# A minibinder against ribosomal protein bL9

The binder covered the exposed face of a short helix on bL9, a large ribosomal subunit protein from an unclassified Spiroplasma, along with the loops at either end and a neighbouring strand. This surface mixes small hydrophobic side chains with polar and basic ones.

Target sequence: MKVILLTDIKNVGKKNEIKEVSNGYARNQLIPKGLVIQANDFNIEKRKRNQIEEDKKNDIETQKANEIKNKIESLNIKLYLRMNNKLVQGSVNGAAVIHEMQKHNITLTKKSFVENINLRSLGEHTIICKLSHGVKANLKITIEGK

Starting binder, 88 residues: SDEDVENAAMQVAGYLLAVERGEEEEFEKSAEKAKKELKEKFKENPEEALKFLKKLEKTSLKELKENGVPAELLKEYYDVLFEWLKKQ

Predicted starting complex, target first:
Amino acid sequence: MKVILLTDIKNVGKKNEIKEVSNGYARNQLIPKGLVIQANDFNIEKRKRNQIEEDKKNDIETQKANEIKNKIESLNIKLYLRMNNKLVQGSVNGAAVIHEMQKHNITLTKKSFVENINLRSLGEHTIICKLSHGVKANLKITIEGK
Amino acid sequence: SDEDVENAAMQVAGYLLAVERGEEEEFEKSAEKAKKELKEKFKENPEEALKFLKKLEKTSLKELKENGVPAELLKEYYDVLFEWLKKQ
């Protein structure tokens, strides 16, 4: 019986490969466990169509992520730290950055940051934002005293 | 979900940090945003709306030290929301 592998199976093959297996092995072990489906014309065509639709969806989402990246990289966000006798007070953290980016209609979360955000010095900083589909953006932040 | 509550708590912290930096209007903006979401949850299930707000407050308190929001401001914020929810 020809089967389409739904996952990697040791000593059989890789996910999405079509392999010949014994009818007993397919019917009694592989199919009941949801590890394969029969490789008939209907199932082959259905998987091809589903893969094409998933690829189209991923391309669209990647394009959207790149548009957000371009928007982020066009910004220079200005934030302030309080000064006391020339000493910088406090820090700019992830919550402050998330809030400021919302003003530009860009939604970030704690998971958007590669590292913990704790900026304590005046001047220019760049942080890395992780977007969807592996897209990364460099966000420029200028910290001024007030 | 737990992730949704964590994201909401982080957003509240951002609003209240802006209040501490002098953007006083951000307190009411955050409160109105939270009330809008709570109102929708209250329509579906009043007990779920209360459960969400309690979890949101607990999550915000856990992150208080990390985000630097003054405890008095955080308390005032959630007192406003709980009082509002009781009137629904």

All structures and outcomes here came from computation, and no affinity was measured. Each candidate was built on the best design so far, the incumbent, and compared with it.

## The first helix and its adjoining loop

M10→F/E23→Y made the modelled interaction much weaker. M10, in the binder's first helix, had rested against the target's G94, A95, I98 and K110, while E23, in the following loop, formed a salt bridge with the target's K103. A rigid ring may have fitted poorly where methionine could bend, and tyrosine lacked the charge for the bridge. The candidate had no reliable docking position, so its new contacts were unknown.

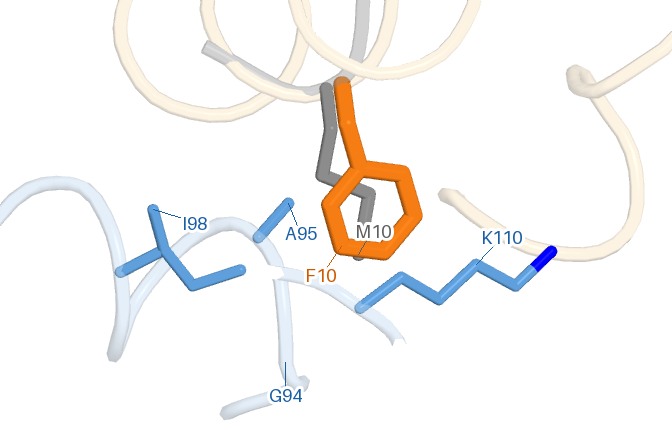
M10→F near the target's G94, A95, I98 and K110, with the old side chain gray, the new one orange and target residues blue. The close-ups each come from a single predicted structure, whose polar contacts are dashed; the text follows the consensus of the predictions, so the two can differ.

With N7→A/M10→Q, the predicted interaction also weakened greatly. The binder's N7, about a turn before M10, had leaned on the target's T109. Alanine shortened that reach, and glutamine brought a polar amide to the largely hydrophobic patch under M10. Either could explain why the complex became uncertain.

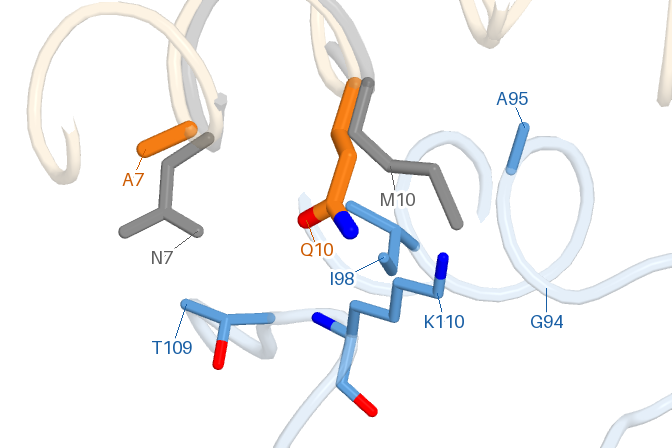
N7→A/M10→Q laid onto the incumbent's pose, beside the target's A95, I98, T109 and K110.

Y15→V/E23→Y gave a far weaker modelled interaction. Y15, midway along the first helix, had packed against the target's H99, and valine offered neither its reach nor its hydroxyl. No dependable pose emerged. E23→Y had now featured in two setbacks, which cast suspicion on losing the K103 salt bridge without proving the point.

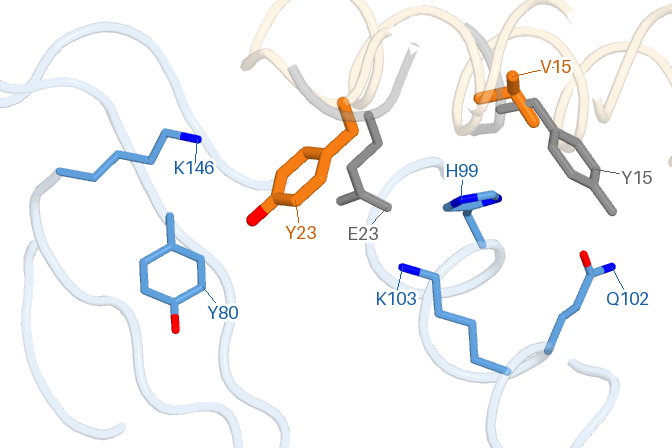
Y15→V/E23→Y with the target's Y80, H99, Q102, K103 and K146.

## Around the target's S91–N93 loop

L17→N/E66→D strengthened the modelled interaction, and this candidate became the incumbent. L17, in the first helix, had only grazed the target's N93, A95 and A96. Asparagine hydrogen-bonded to the backbone of the target's S91 and packed on A96, suggesting that a small amide suited this exposed stretch of main chain. In the third helix, E66 had brushed the target's N93 and K110, whereas D66 bonded to N93 through its own backbone.

The binder also shifted. Its R21 settled against the target's L81, while its E3–K111 salt bridge and its N7–T109 and M10–G94 packing were lost. The gain could not be assigned to either mutation alone.

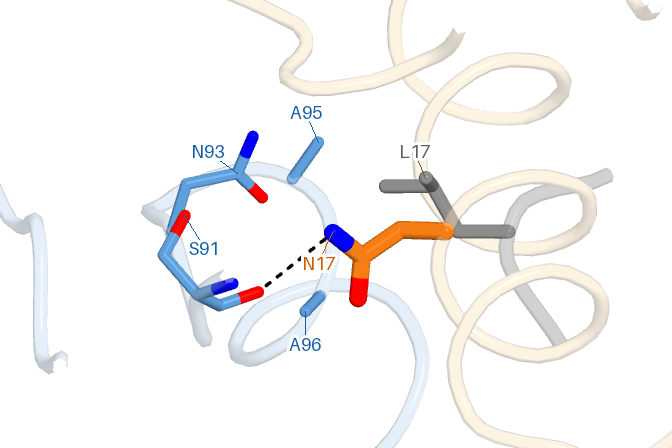
L17→N among the target's S91, N93, A95 and A96.

E20→R/E26→D left the predicted interaction far weaker than the new incumbent's. The binder's E20, late in the first helix, had used its backbone to bond to the target's R82, and E26, in the second helix, had hydrogen-bonded to the target's H99. Arginine may have been repelled near R82, or aspartate may have fallen short of H99, but the placement was too uncertain to tell.

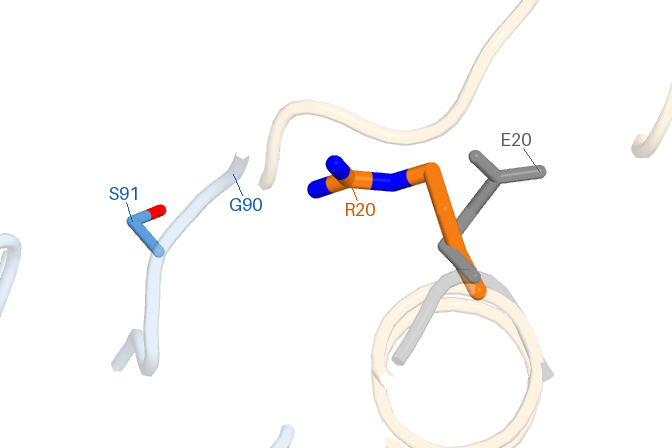
E20→R laid onto the incumbent's pose, near the target's G90 and S91.

## Along the target's helix

The modelled interaction became much weaker with G14→V/N67→D. The binder's G14, in the first helix, lay lightly against the target's A95, A96 and H99, where a branched side chain could have pushed the helices apart. N67, in the third helix, had bonded to the target's N93 through its backbone. Aspartate could in principle do the same, so that contact did not explain the lack of a settled pose.

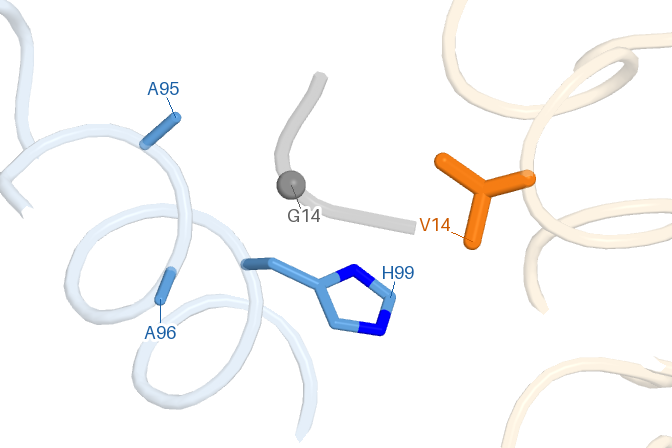
G14→V laid onto the incumbent's pose, facing the target's A95, A96 and H99.

M10→F/N17→Q sharply weakened the predicted interaction and produced no trustworthy complex. Phenylalanine again replaced the methionine lying on the target's A95, I98 and K110. Glutamine preserved the amide at binder position 17, but its extra methylene may have spoiled the geometry of the bond to the target's S91.

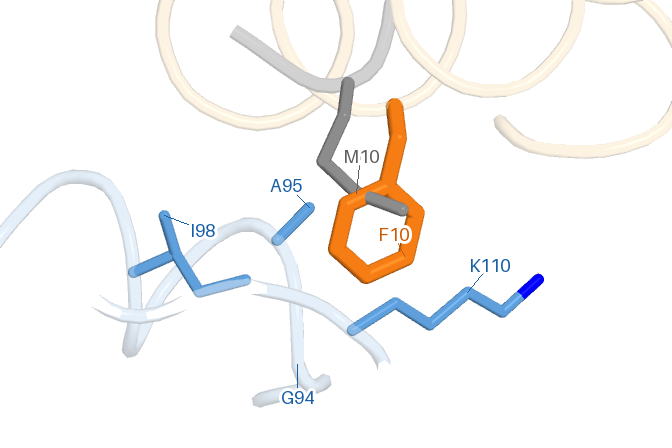
M10→F beside the target's G94, A95, I98 and K110.

For G14→L/N17→W, the computed interaction was again much weaker. Both mutations added bulk to the face of the first helix nearest the target's A95 and A96, and tryptophan removed the amide that had bonded to S91. Crowding was a plausible cause, although there was no firm pose in which to check it.

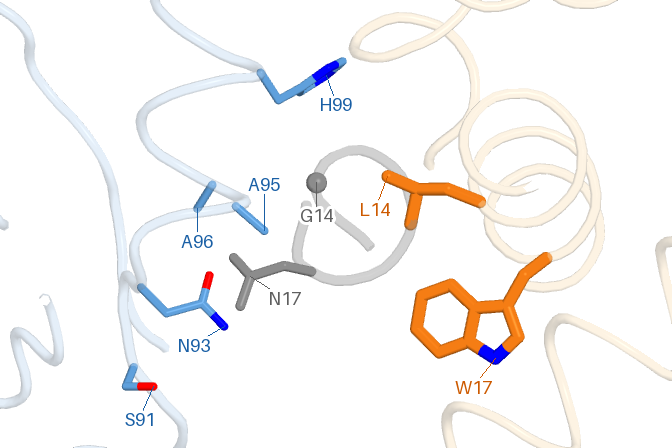
G14→L/N17→W laid onto the incumbent's pose, with the target's S91, N93, A95, A96 and H99.

M10→L/A18→N weakened the modelled interaction greatly. Leucine kept binder position 10 hydrophobic, but it is shorter and branched and may not have followed methionine's path across A95, I98 and K110. A18, two turns along the same helix, had just reached the target's H99, and asparagine might have crowded it. Where this candidate would sit remained unresolved.

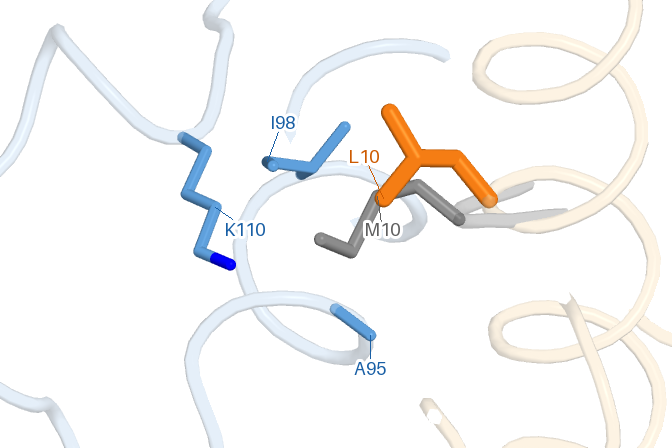
M10→L laid onto the incumbent's pose, next to the target's A95, I98 and K110.

A much weaker predicted interaction followed G14→T/N17→L, with no credible docking. Leucine gave up the hydrogen bond to the target's S91, but the starting design had docked with leucine there. That pointed tentatively to threonine, another branched side chain placed where glycine had let the binder approach A95, A96 and H99.

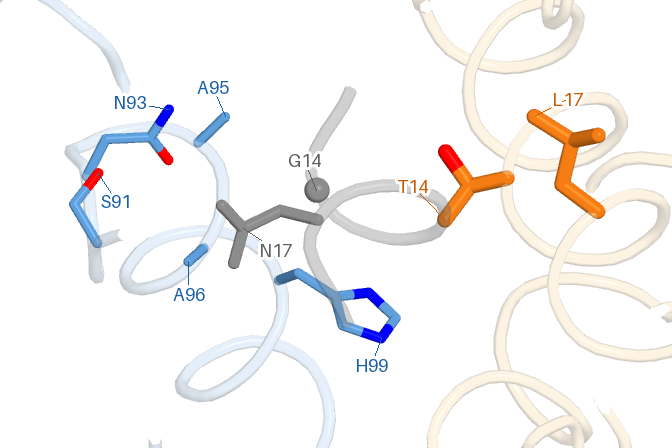
G14→T/N17→L laid onto the incumbent's pose, near the target's S91, N93, A95, A96 and H99.

## Backbone contacts with R82 and N93

A13→K/E20→D made the computed interaction far weaker and the pose unreliable. The binder's A13, in the first helix, had skimmed the target's A95, perhaps leaving little room for lysine. Aspartate retained E20's charge and the main chain that had bonded to R82, so the contacts offered no clear account of its role.

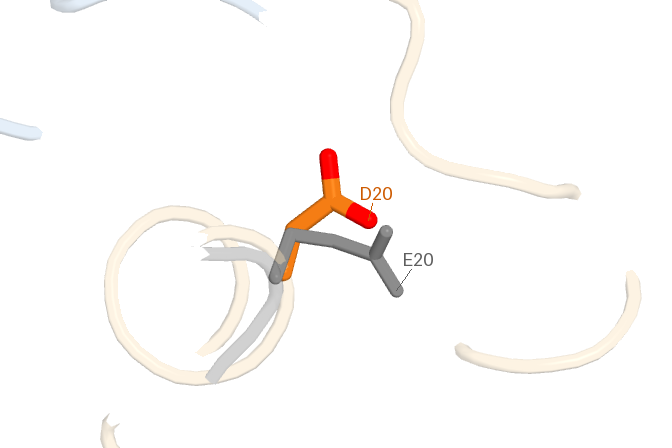
E20→D laid onto the incumbent's pose, with no target residue near enough to be drawn.

With G22→E/N67→Y, the modelled interaction lost much of its strength. G22, in the loop after the first helix, had lightly contacted the target's R82 and K146. An acid might seem suited to those neighbours, but glycine may have been needed to make the turn. Tyrosine also added a large ring where the binder's N67 backbone met N93. Neither idea could be checked, since the binder found no definite position.

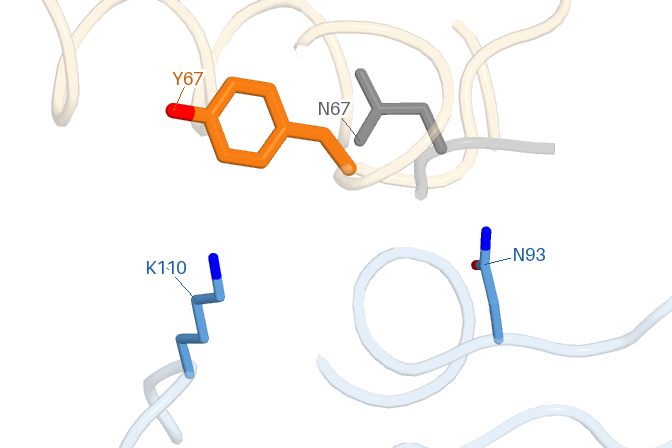
N67→Y laid onto the incumbent's pose, beside the target's N93 and K110.

E20→K/D66→E yielded a far weaker predicted interaction and an uncertain complex. Both original residues had bonded through their backbones, E20 to the target's R82 and D66 to its N93. Glutamate at 66 had been compatible with docking in the starting design, making the charge reversal near R82 the likelier culprit.

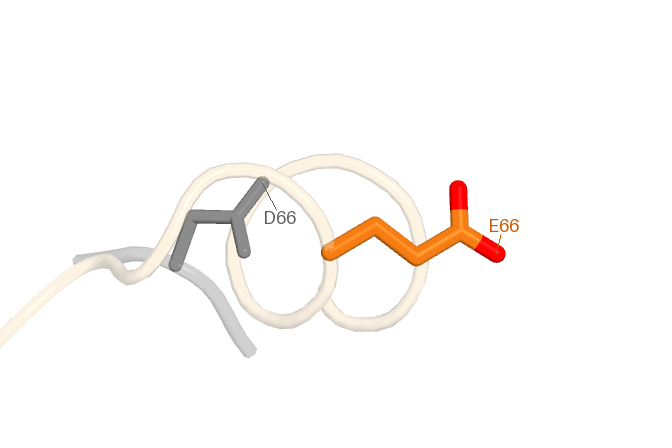
D66→E laid onto the incumbent's pose, with no target residue within drawing range.

E20→I/G22→S likewise made the modelled interaction much weaker, with no stable placement. Isoleucine removed the acid and is less comfortable in a helix, while serine restricted the loop beside the target's R82 and K146. Either might have displaced the binder's backbone from R82.

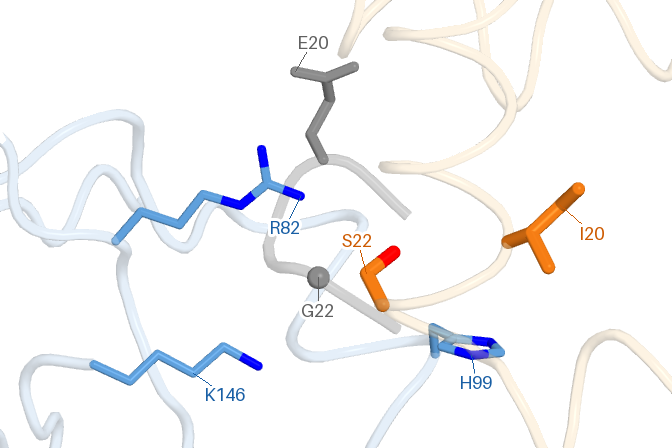
E20→I/G22→S laid onto the incumbent's pose, with the target's R82, H99 and K146.

The predicted interaction weakened severely with E20→G/D66→F, and the docking was again doubtful. Glycine could have loosened the helix end that met the target's R82, and phenylalanine put a hydrophobic ring near the polar N93. Basic, acidic, hydrophobic and glycine replacements of E20 had all accompanied large losses, so charge alone was an inadequate explanation, and each had come with a second mutation.

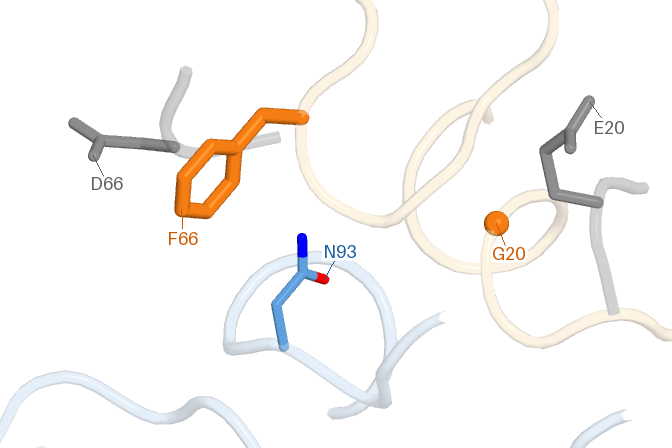
E20→G/D66→F laid onto the incumbent's pose, near the target's N93.

## The strand and loops flanking the target's helix

N17→L/R21→H made the modelled interaction weaker. Leucine lost the S91 hydrogen bond and the A96 packing, returning to glancing contact with the target's N93, A95 and A96. R21, at the end of the first helix, had packed on the target's L81 and bonded through its backbone to K146, whereas the shorter histidine only brushed R82 and K146.

The binder shifted, recovering its E3–K111 salt bridge and N7–T109 packing, with E3 also lying against K111. These gains evidently did not compensate. The return of the starting contacts with L17, despite D66 remaining, suggested that position 17 helped set the pose.

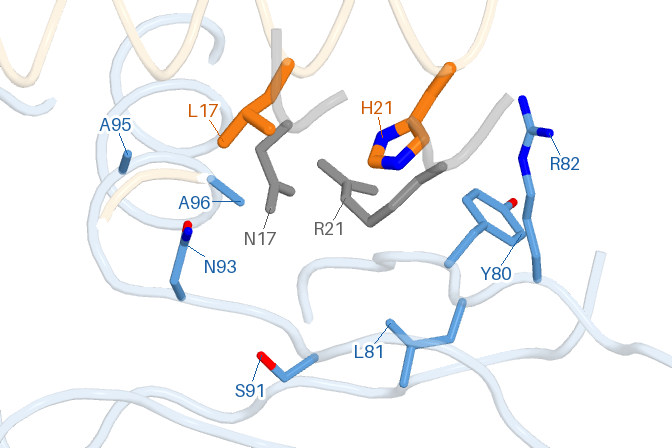
N17→L/R21→H among the target's Y80, L81, R82, S91, N93, A95 and A96.

N7→Q/Y15→T gave a stronger modelled interaction and replaced the incumbent. The binder's N7 had had no consistent partner in the incumbent's pose, but the longer glutamine hydrogen-bonded to the backbone of the target's L108 and packed on T109. T15 exchanged tyrosine's packing on H99 for a hydrogen bond, which the similarly sized valine tried earlier could not have made.

Elsewhere, the binder's R21 gained a hydrogen bond to the target's Y80 backbone and packing on V92, and its E26 formed a salt bridge with K103. The smaller residue at 15 may have let the binder settle more closely, although neither mutation was tested alone.

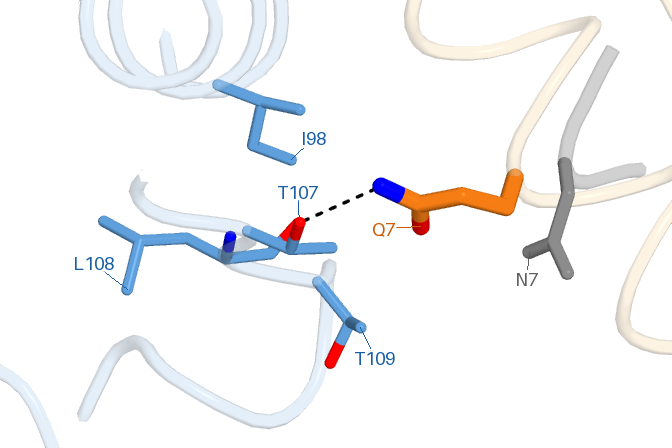
N7→Q beside the target's I98, T107, L108 and T109.

## The interface as a whole

The best design carried N7→Q/Y15→T/L17→N/E66→D. Its complex was predicted with confidence, and its modelled interaction was much stronger than the starting design's.

Final binder: SDEDVEQAAMQVAGTLNAVERGEEEEFEKSAEKAKKELKEKFKENPEEALKFLKKLEKTSLKELKDNGVPAELLKEYYDVLFEWLKKQ

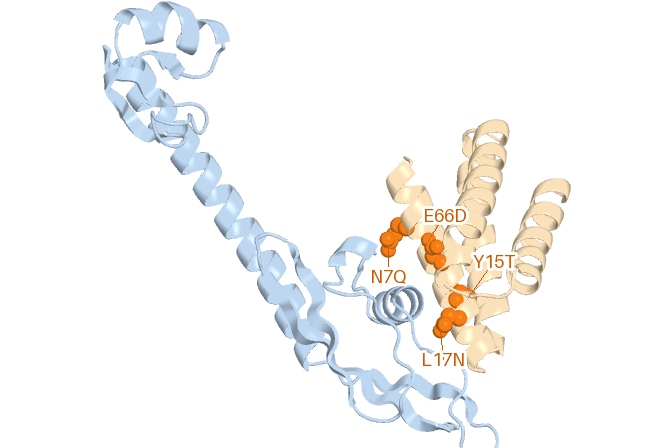
The final complex, with the target pale blue, the binder pale orange and the side chains that differ from the start as orange spheres.

On this target, the predictions favored a binder helix with polar side chains of the right reach: glutamine at 7 for the L108 backbone, threonine at 15 for H99 and asparagine at 17 for the S91 backbone. They also favored keeping a flexible methionine at 10 over A95 and I98, Q11 against Q102, and a long arginine at 21 reaching Y80, L81 and V92.

Around that helix, the favored design set acids against the target's basic residues: E23 and E26 against K103, E24 against R82 and E63 against K110. E26 also bonded to H99, while E23 lay close to the like-charged E100 of the target. The backbones of the binder's E20 and N67 held R82 and N93.

The predictions argued against adding bulk at binder positions 13, 14 and 18, enlarging N17, or replacing M10, E20, R21, G22, E23 or N67. Because every candidate carried two mutations, these cautions are inferences, best supported at 10, 14, 17 and 20, where several different replacements accompanied weaker modelled interactions.